# Reading a Nanobody Interface, One Variant at a Time

The target is a MoaD/ThiS family protein from Thermoprotei, and the binder is a nanobody.

Target sequence: MRFCAELLGNLGRSTGGEVCVELEECVEVAEVVGRVLRALGIPLDPEELLVTGEEGEPLPAKVTTCQVGRVRIVRLYRGG

Starting nanobody: QVQLVESGGGLVQAGGSLRLSCAASGATSNIHAMTWFRQAPGKEREFVAAVTIGDGTTTYLPSVKGRFTISRDNAKNTVYLQMSSLKPEDTAVYYCGGGNVLSGRDDSDVDYWGQGTQVTVSS

Every structure and every verdict below was inferred by computer from predicted complexes, not measured; residues are numbered sequentially along each chain shown.

## 1. S to Q at position 29

Give a verdict on S to Q at position 29, in the binder's first loop, CDR1: tighter, looser, or the same binding? Tighter, by prediction, and plainly so. The variant becomes the parent, and Q29 is carried forward.

What has changed at the interface? Very little that we can see. S29 only brushes the target's S14, T15 and G16, and Q29 brushes the same three. Glutamine is longer and still polar, which may suit this polar stretch of the target, but the contacts themselves don't account for the gain.

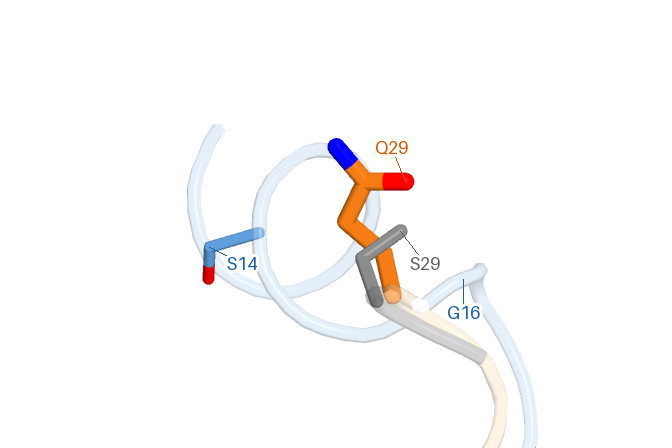
S to Q at position 29 beside the target's S14 and G16, with the old side chain in gray, the new one in orange and the target's residues in blue. Throughout, dashed lines are the polar contacts of just the one model drawn; the discussion ignores those that don't recur across predictions.

## 2. V to F at position 101

What verdict would you give V to F at position 101, in the long third loop, CDR3, for binding the target? Unfavourable: predicted binding goes down, and by a large margin. The parent keeps V101.

In the parent, V101 nestles against the target's C20. With phenylalanine there, the model no longer settles on a trustworthy way to dock the nanobody, so we have no new contacts to read. Phenylalanine is just as greasy as valine but much larger, so the likely difficulty is room: this loop, as it stands, may not accommodate the ring.

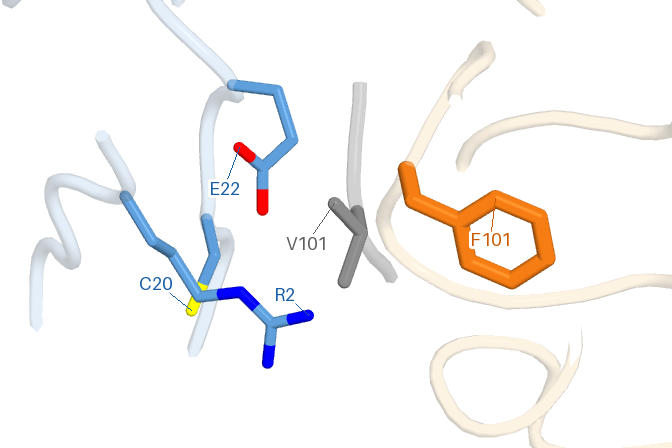
V to F at position 101, laid onto the earlier design's pose, near the target's R2, C20 and E22.

## 3. D to L at position 55

Imagine a version of this binder that differs from the parent only by D to L at position 55, in the second loop, CDR2. How would its affinity for the target compare? Far lower, the prediction says. D55 stays.

Does that surprise you? D55 rests against the target's A39, and leucine, being greasy, might be expected to enjoy an alanine. Yet the variant yields no dependable docked arrangement. Trading a charged side chain for an oily one is a drastic change of character, but the parent's contacts don't tell us why it costs so much here.

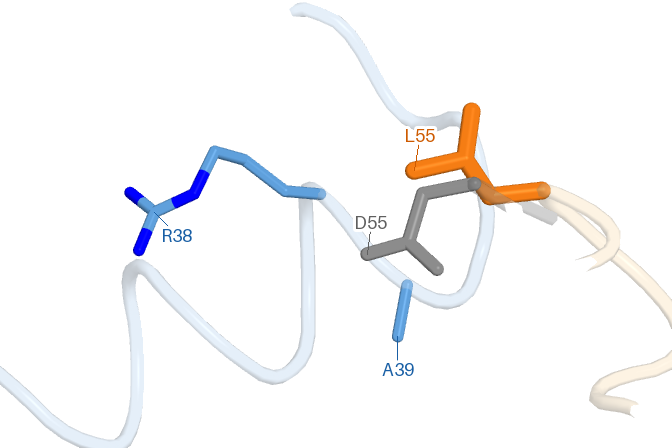
D to L at position 55, near the target's R38 and A39.

## 4. N to R at 100, V to F at 101, S to R at 108

Now three mutations at once, all in CDR3: N to R at position 100, V to F at position 101 and S to R at position 108. Tighter, looser, or the same? About the same, by prediction. The parent stands, and none of the three is carried forward.

Look at what is traded. In the parent, the side chain of N100 hydrogen-bonds to the backbone of the target's E18. R100 instead forms a salt bridge with E18, positive against negative, and also rests on C20; the backbone pairing between position 100 and C20 survives. F101, this time in a readable pose, reaches R2, C20 and V21, where V101 touched only C20. R108 finds no lasting partner, and L102 loses its backbone bond with E22. Gains and losses may roughly cancel, though we can't assign shares to the three mutations.

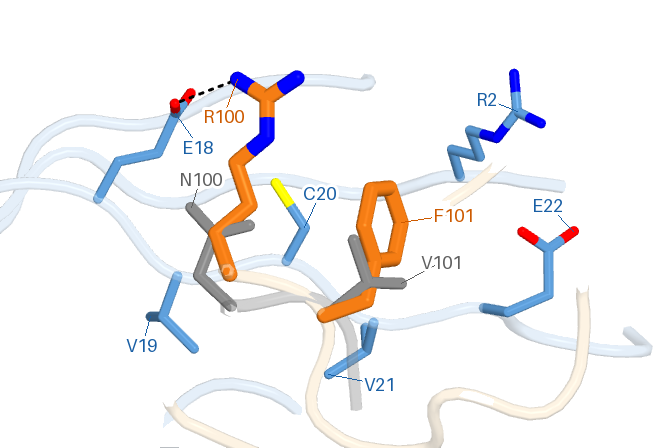
N to R at position 100 and V to F at position 101, among the target's R2, E18, V19, C20, V21 and E22.

## 5. N to I at position 100

What verdict would you give N to I at position 100 for binding the target? Unfavourable: binding is predicted to fall steeply. N100 remains in the parent.

Here the mutation stands alone, so the blame is easier to place. N100 has a polar side chain that bonds to the backbone of the target's E18. Isoleucine has nothing polar to offer in its place, and the predicted complex loses its definition altogether. The probable lesson is that a purely greasy side chain is wrong for a spot facing E18.

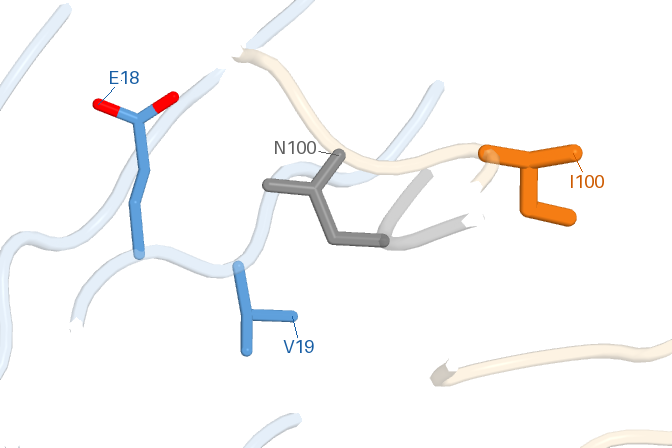
N to I at position 100, laid onto the earlier design's pose, near the target's E18 and V19.

## 6. N to R at 100, R to K at 105, D to K at 106

Imagine a version of this binder that differs from the parent by N to R at position 100, R to K at position 105 and D to K at position 106, all in CDR3. How would its affinity compare? Higher, by prediction, and plainly so. All three mutations are carried forward into a new parent.

R100 again forms a salt bridge with the target's E18 and rests on E18 and C20, at the price of sitting near the target's R2, a like charge. K105 keeps its predecessor's charge and, like it, has no lasting contact. K106 grazes E22, where a negative aspartate has given way to a positive lysine. Opposite charges facing E18 and E22 are a reasonable explanation, but the three mutations arrived together, so none can claim the gain.

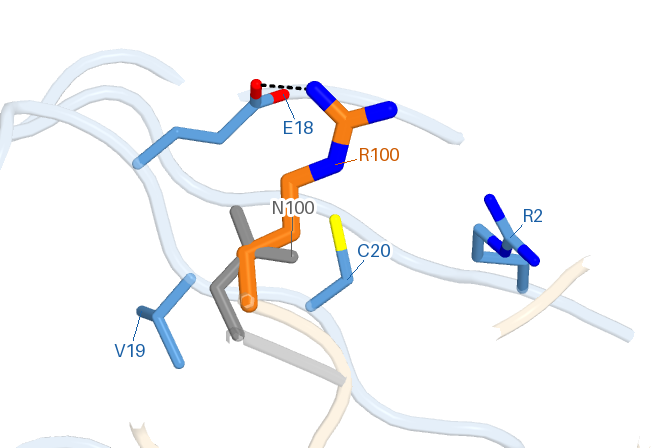
N to R at position 100, near the target's R2, E18, V19 and C20.

## 7. V to L at 101, S to A at 108

Give a verdict on V to L at position 101 together with S to A at position 108: tighter, looser, or the same? Much looser, according to the prediction. V101 and S108 both stay.

In the parent, V101 sits against the target's C20, and the backbone of S108 hydrogen-bonds to R2. The variant has no reliable pose, so neither contact can be followed further. Notice how mild these mutations look: leucine is only slightly larger than valine, and alanine still has the backbone that S108 uses. The contacts don't explain so large a loss, nor say which mutation causes it.

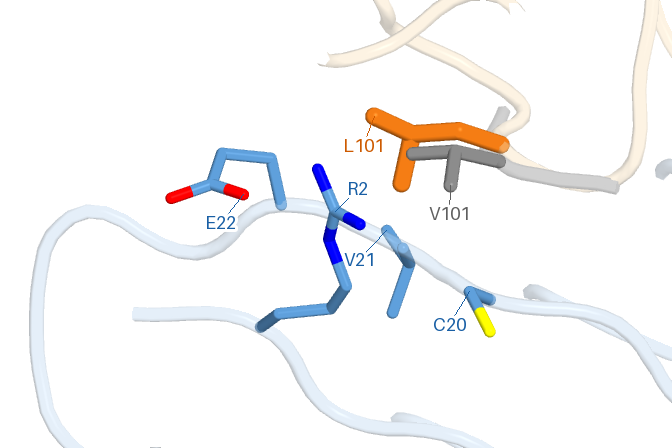
V to L at position 101, near the target's R2, C20, V21 and E22.

## 8. S to D at 108, D to G at 109

What verdict would you give S to D at position 108 with D to G at position 109 for binding the target? Unfavourable: predicted binding drops sharply. The parent is unchanged.

Consider D109. It forms a salt bridge with the target's R2, while tolerating a like charge nearby in E22. Glycine has no side chain, so that salt bridge cannot be made from position 109. D108 does put a negative charge next door, but it evidently fails to rescue the complex, for which the model finds no convincing arrangement. Losing the charge at 109 is the likelier culprit, though the pair was never separated.

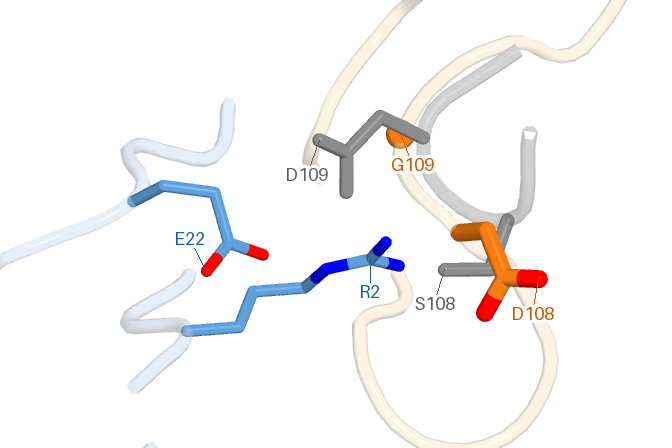
S to D at position 108 and D to G at position 109, laid onto the earlier design's pose, near the target's R2 and E22.

## 9. V to Y at 101, D to N at 109

Imagine a version that differs from the parent only by V to Y at position 101 and D to N at position 109. How would its affinity for the target compare? Much lower, by prediction. Neither mutation is kept.

Asparagine is nearly the size of aspartate but carries no charge, so it cannot hold the salt bridge D109 makes with the target's R2. Tyrosine, meanwhile, puts a large ring where V101 rested on C20. Either could unsettle the interface, and the model offers no firm pose to help us choose between them.

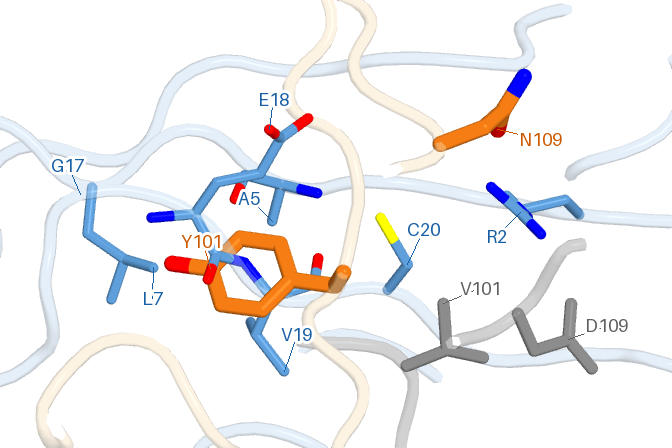
V to Y at position 101 and D to N at position 109, laid onto the earlier design's pose, near target residues including R2, E18, V19 and C20.

## 10. H to Y at 32, T to V at 52, V to I at 101

Here is one mutation in each loop: H to Y at position 32 in CDR1, T to V at position 52 in CDR2 and V to I at position 101 in CDR3. Tighter, looser, or the same? Far looser, the prediction says. All three positions go back to the parent's residues.

What was at stake? The side chain of H32 hydrogen-bonds to the backbone of the target's T15 and E18, and rests on T15, V19 and L40. T52 lies against A39, and V101 against C20. H32 has the most to lose, so swapping it for a larger, differently shaped ring may matter most. That remains a guess, since the variant has no trustworthy pose and its mutations were not tried singly.

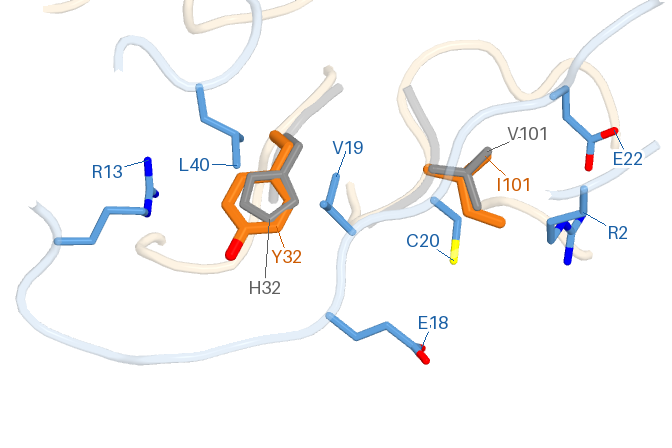
H to Y at position 32 and V to I at position 101, near target residues including R13, E18, V19, C20 and L40.

## 11. Q to N at 29, R to T at 100

What verdict would you give Q to N at position 29 with R to T at position 100 for binding the target? Unfavourable: binding is predicted to go down by a large margin. Q29 and R100 remain.

This time we can read the new interface. N29 gains something, a side-chain hydrogen bond to the backbone of the target's R13. T100 keeps the backbone pairing with C20 but gives up the salt bridge with E18 and the packing on E18 and C20. Threonine is short and uncharged, so it probably cannot replace what arginine did. The new bond at 29 does not make up the difference.

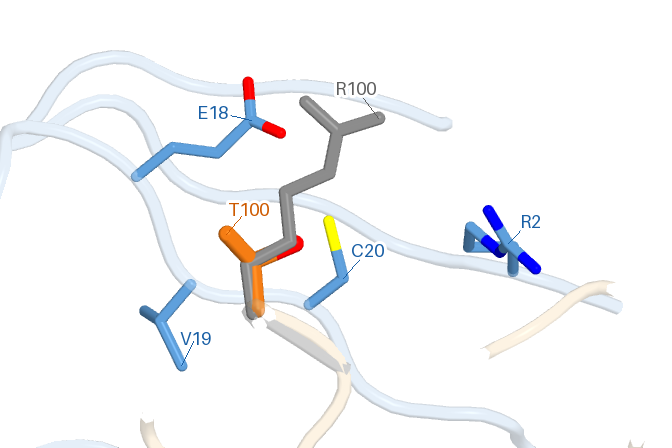
R to T at position 100, near the target's R2, E18, V19 and C20.

## 12. V to F at 101, L to V at 102

Imagine a version that differs from the parent only by V to F at position 101 and L to V at position 102. How would its affinity compare? Higher, by prediction, and plainly so. Both mutations are carried forward, and the parent now has F101 and V102.

Remember that V to F at 101 fared badly alone, when position 100 was still asparagine. Now F101 rests on the target's R2, C20 and V21. V102 keeps its backbone bond with C20 and sits against V21 and A39, giving up L102's contact with V19. K106 also settles against E22. One side chain grows while its neighbour shrinks, which may help the loop fit, but R100 and the lysines are also new since that earlier attempt, so the reason for the reversal stays open.

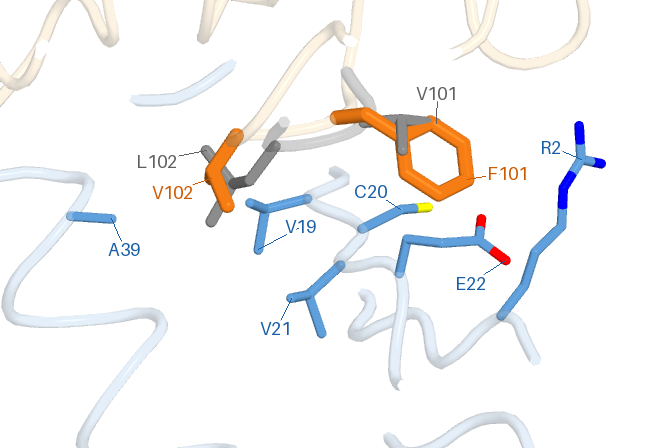
V to F at position 101 and L to V at position 102, among the target's R2, V19, C20, V21, E22 and A39.

## 13. G to F at 54, R to N at 100, D to R at 109

Give a verdict on G to F at position 54, in CDR2, with R to N at position 100 and D to R at position 109: tighter, looser, or the same? Much looser, by prediction. The parent holds.

G54 lightly touches the target's A39, L40 and G41, and phenylalanine is a great deal to insert there. N100 gives up the charge that pairs with E18. R109 replaces a negative charge with a positive one facing the target's positive R2, so attraction becomes repulsion. That last reversal is perhaps the plainest fault, but with no clear pose and three mutations together, it cannot be singled out.

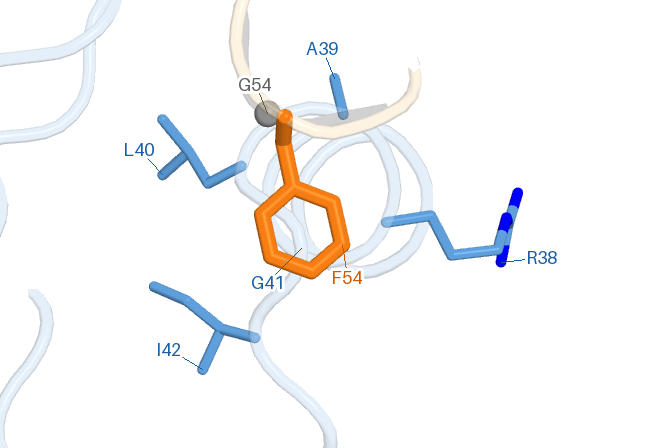
G to F at position 54, laid onto the earlier design's pose, near the target's R38, A39, L40, G41 and I42.

## 14. G to R at 54, R to D at 100, F to Y at 101

What verdict would you give G to R at position 54, R to D at position 100 and F to Y at position 101 for binding the target? Unfavourable: predicted binding falls heavily. None of the three is kept.

Ask first what D100 would face. R100 forms a salt bridge with the target's E18, and aspartate would set negative against negative. That is a likely source of trouble. But R54 also brings bulk to a place where glycine only skims the target, and Y101 adds a polar group to a ring that rests on R2, C20 and V21. The model gives no dependable pose from which to divide the blame.

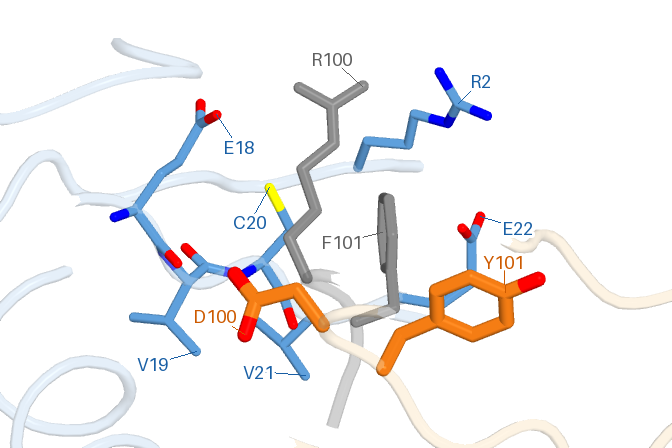
R to D at position 100 and F to Y at position 101, laid onto the earlier design's pose, among the target's R2, E18, V19, C20, V21 and E22.

## 15. D to N at 55, F to V at 101, V to I at 102

Imagine a version that differs from the parent only by D to N at position 55, F to V at position 101 and V to I at position 102. How would its affinity compare? Lower, by prediction: a plain loss, though not a collapse. The parent keeps D55, F101 and V102.

Some contacts actually improve. N55 keeps its backbone pairing with the target's A39 and adds a side-chain bond to the backbone of R38. I102 touches V19, V21, V36 and A39, more than V102 does. Against that, V101 no longer reaches V21, and K106 loses its packing on E22. The smaller side chain at 101 may be what costs most, but the trio doesn't let us prove it.

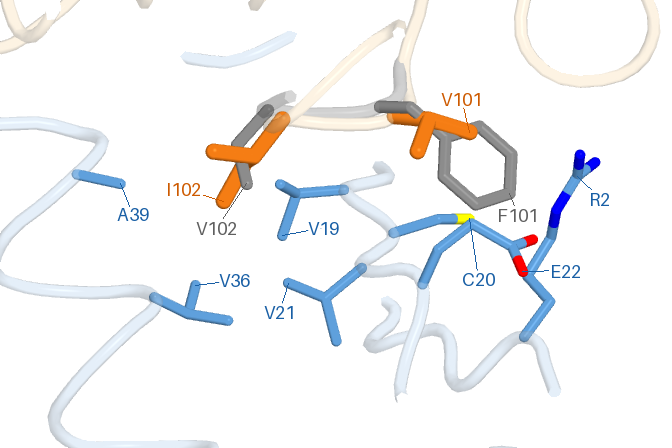
F to V at position 101 and V to I at position 102, among the target's R2, V19, C20, V21, E22, V36 and A39.

## 16. S to W at position 108

Give a verdict on S to W at position 108: tighter, looser, or the same? Far looser, by prediction. S108 stays in the parent.

S108 meets the target through its backbone, which hydrogen-bonds to R2. Tryptophan still has a backbone, so what differs is the side chain: a very large one in place of a very small one. Crowding is the natural suspicion, though the variant's pose is too uncertain to show it.

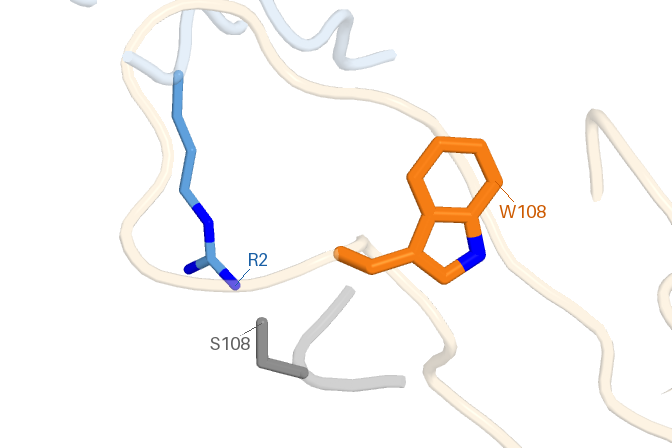
S to W at position 108, laid onto the earlier design's pose, near the target's R2.

## The design that stands

The best design overall is the parent left by the F101 and V102 variant. It differs from the start by Q29, R100, F101, V102, K105 and K106. It is predicted to bind far better than the starting nanobody, with moderate confidence in the modelled interface.

Final nanobody: QVQLVESGGGLVQAGGSLRLSCAASGATQNIHAMTWFRQAPGKEREFVAAVTIGDGTTTYLPSVKGRFTISRDNAKNTVYLQMSSLKPEDTAVYYCGGGRFVSGKKDSDVDYWGQGTQVTVSS

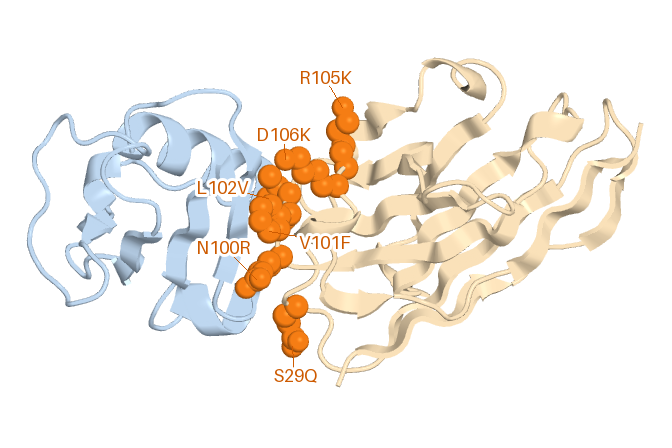
The whole final complex, with the target in pale blue, the binder in pale orange and the side chains that differ from the start as orange spheres.

## What this target wants from a binder

So what do the predictions favor? Mostly a CDR3 that matches the target's charges and lies snugly along its E18 to E22 strand. Position 100 wants a long positive side chain to pair with E18. Asparagine can serve, isoleucine fails on its own, and threonine and aspartate appear only in failing combinations. Position 109 wants aspartate for R2; glycine, asparagine and arginine all fail there, though always in company.

Position 101 favors phenylalanine, but only in the right surroundings, here with R100 and V102. Position 102 wants a modest greasy side chain against V21 and A39, with its backbone paired to C20. Lysine at 106 suits E22, where the final model shows a salt bridge. At 108, keep serine: tryptophan fails alone, alanine and aspartate fail in combinations, and arginine is merely tolerated in one.

The other two loops favor restraint. H32 bonds to the backbone of T15 and E18, and T52 rests on A39; their replacements were tested only together, so their separate worth is uncertain. D55 pairs with A39 through its backbone, and leucine there fails alone. G54 is best left small, since phenylalanine and arginine both appear in failing sets. Q29 helps, for reasons the contacts don't reveal.

Avoid, then, like charges facing E18 or R2, greasy side chains at 100, and bulk at 108. And before rejecting a mutation for good, ask what its neighbours were when it was tried.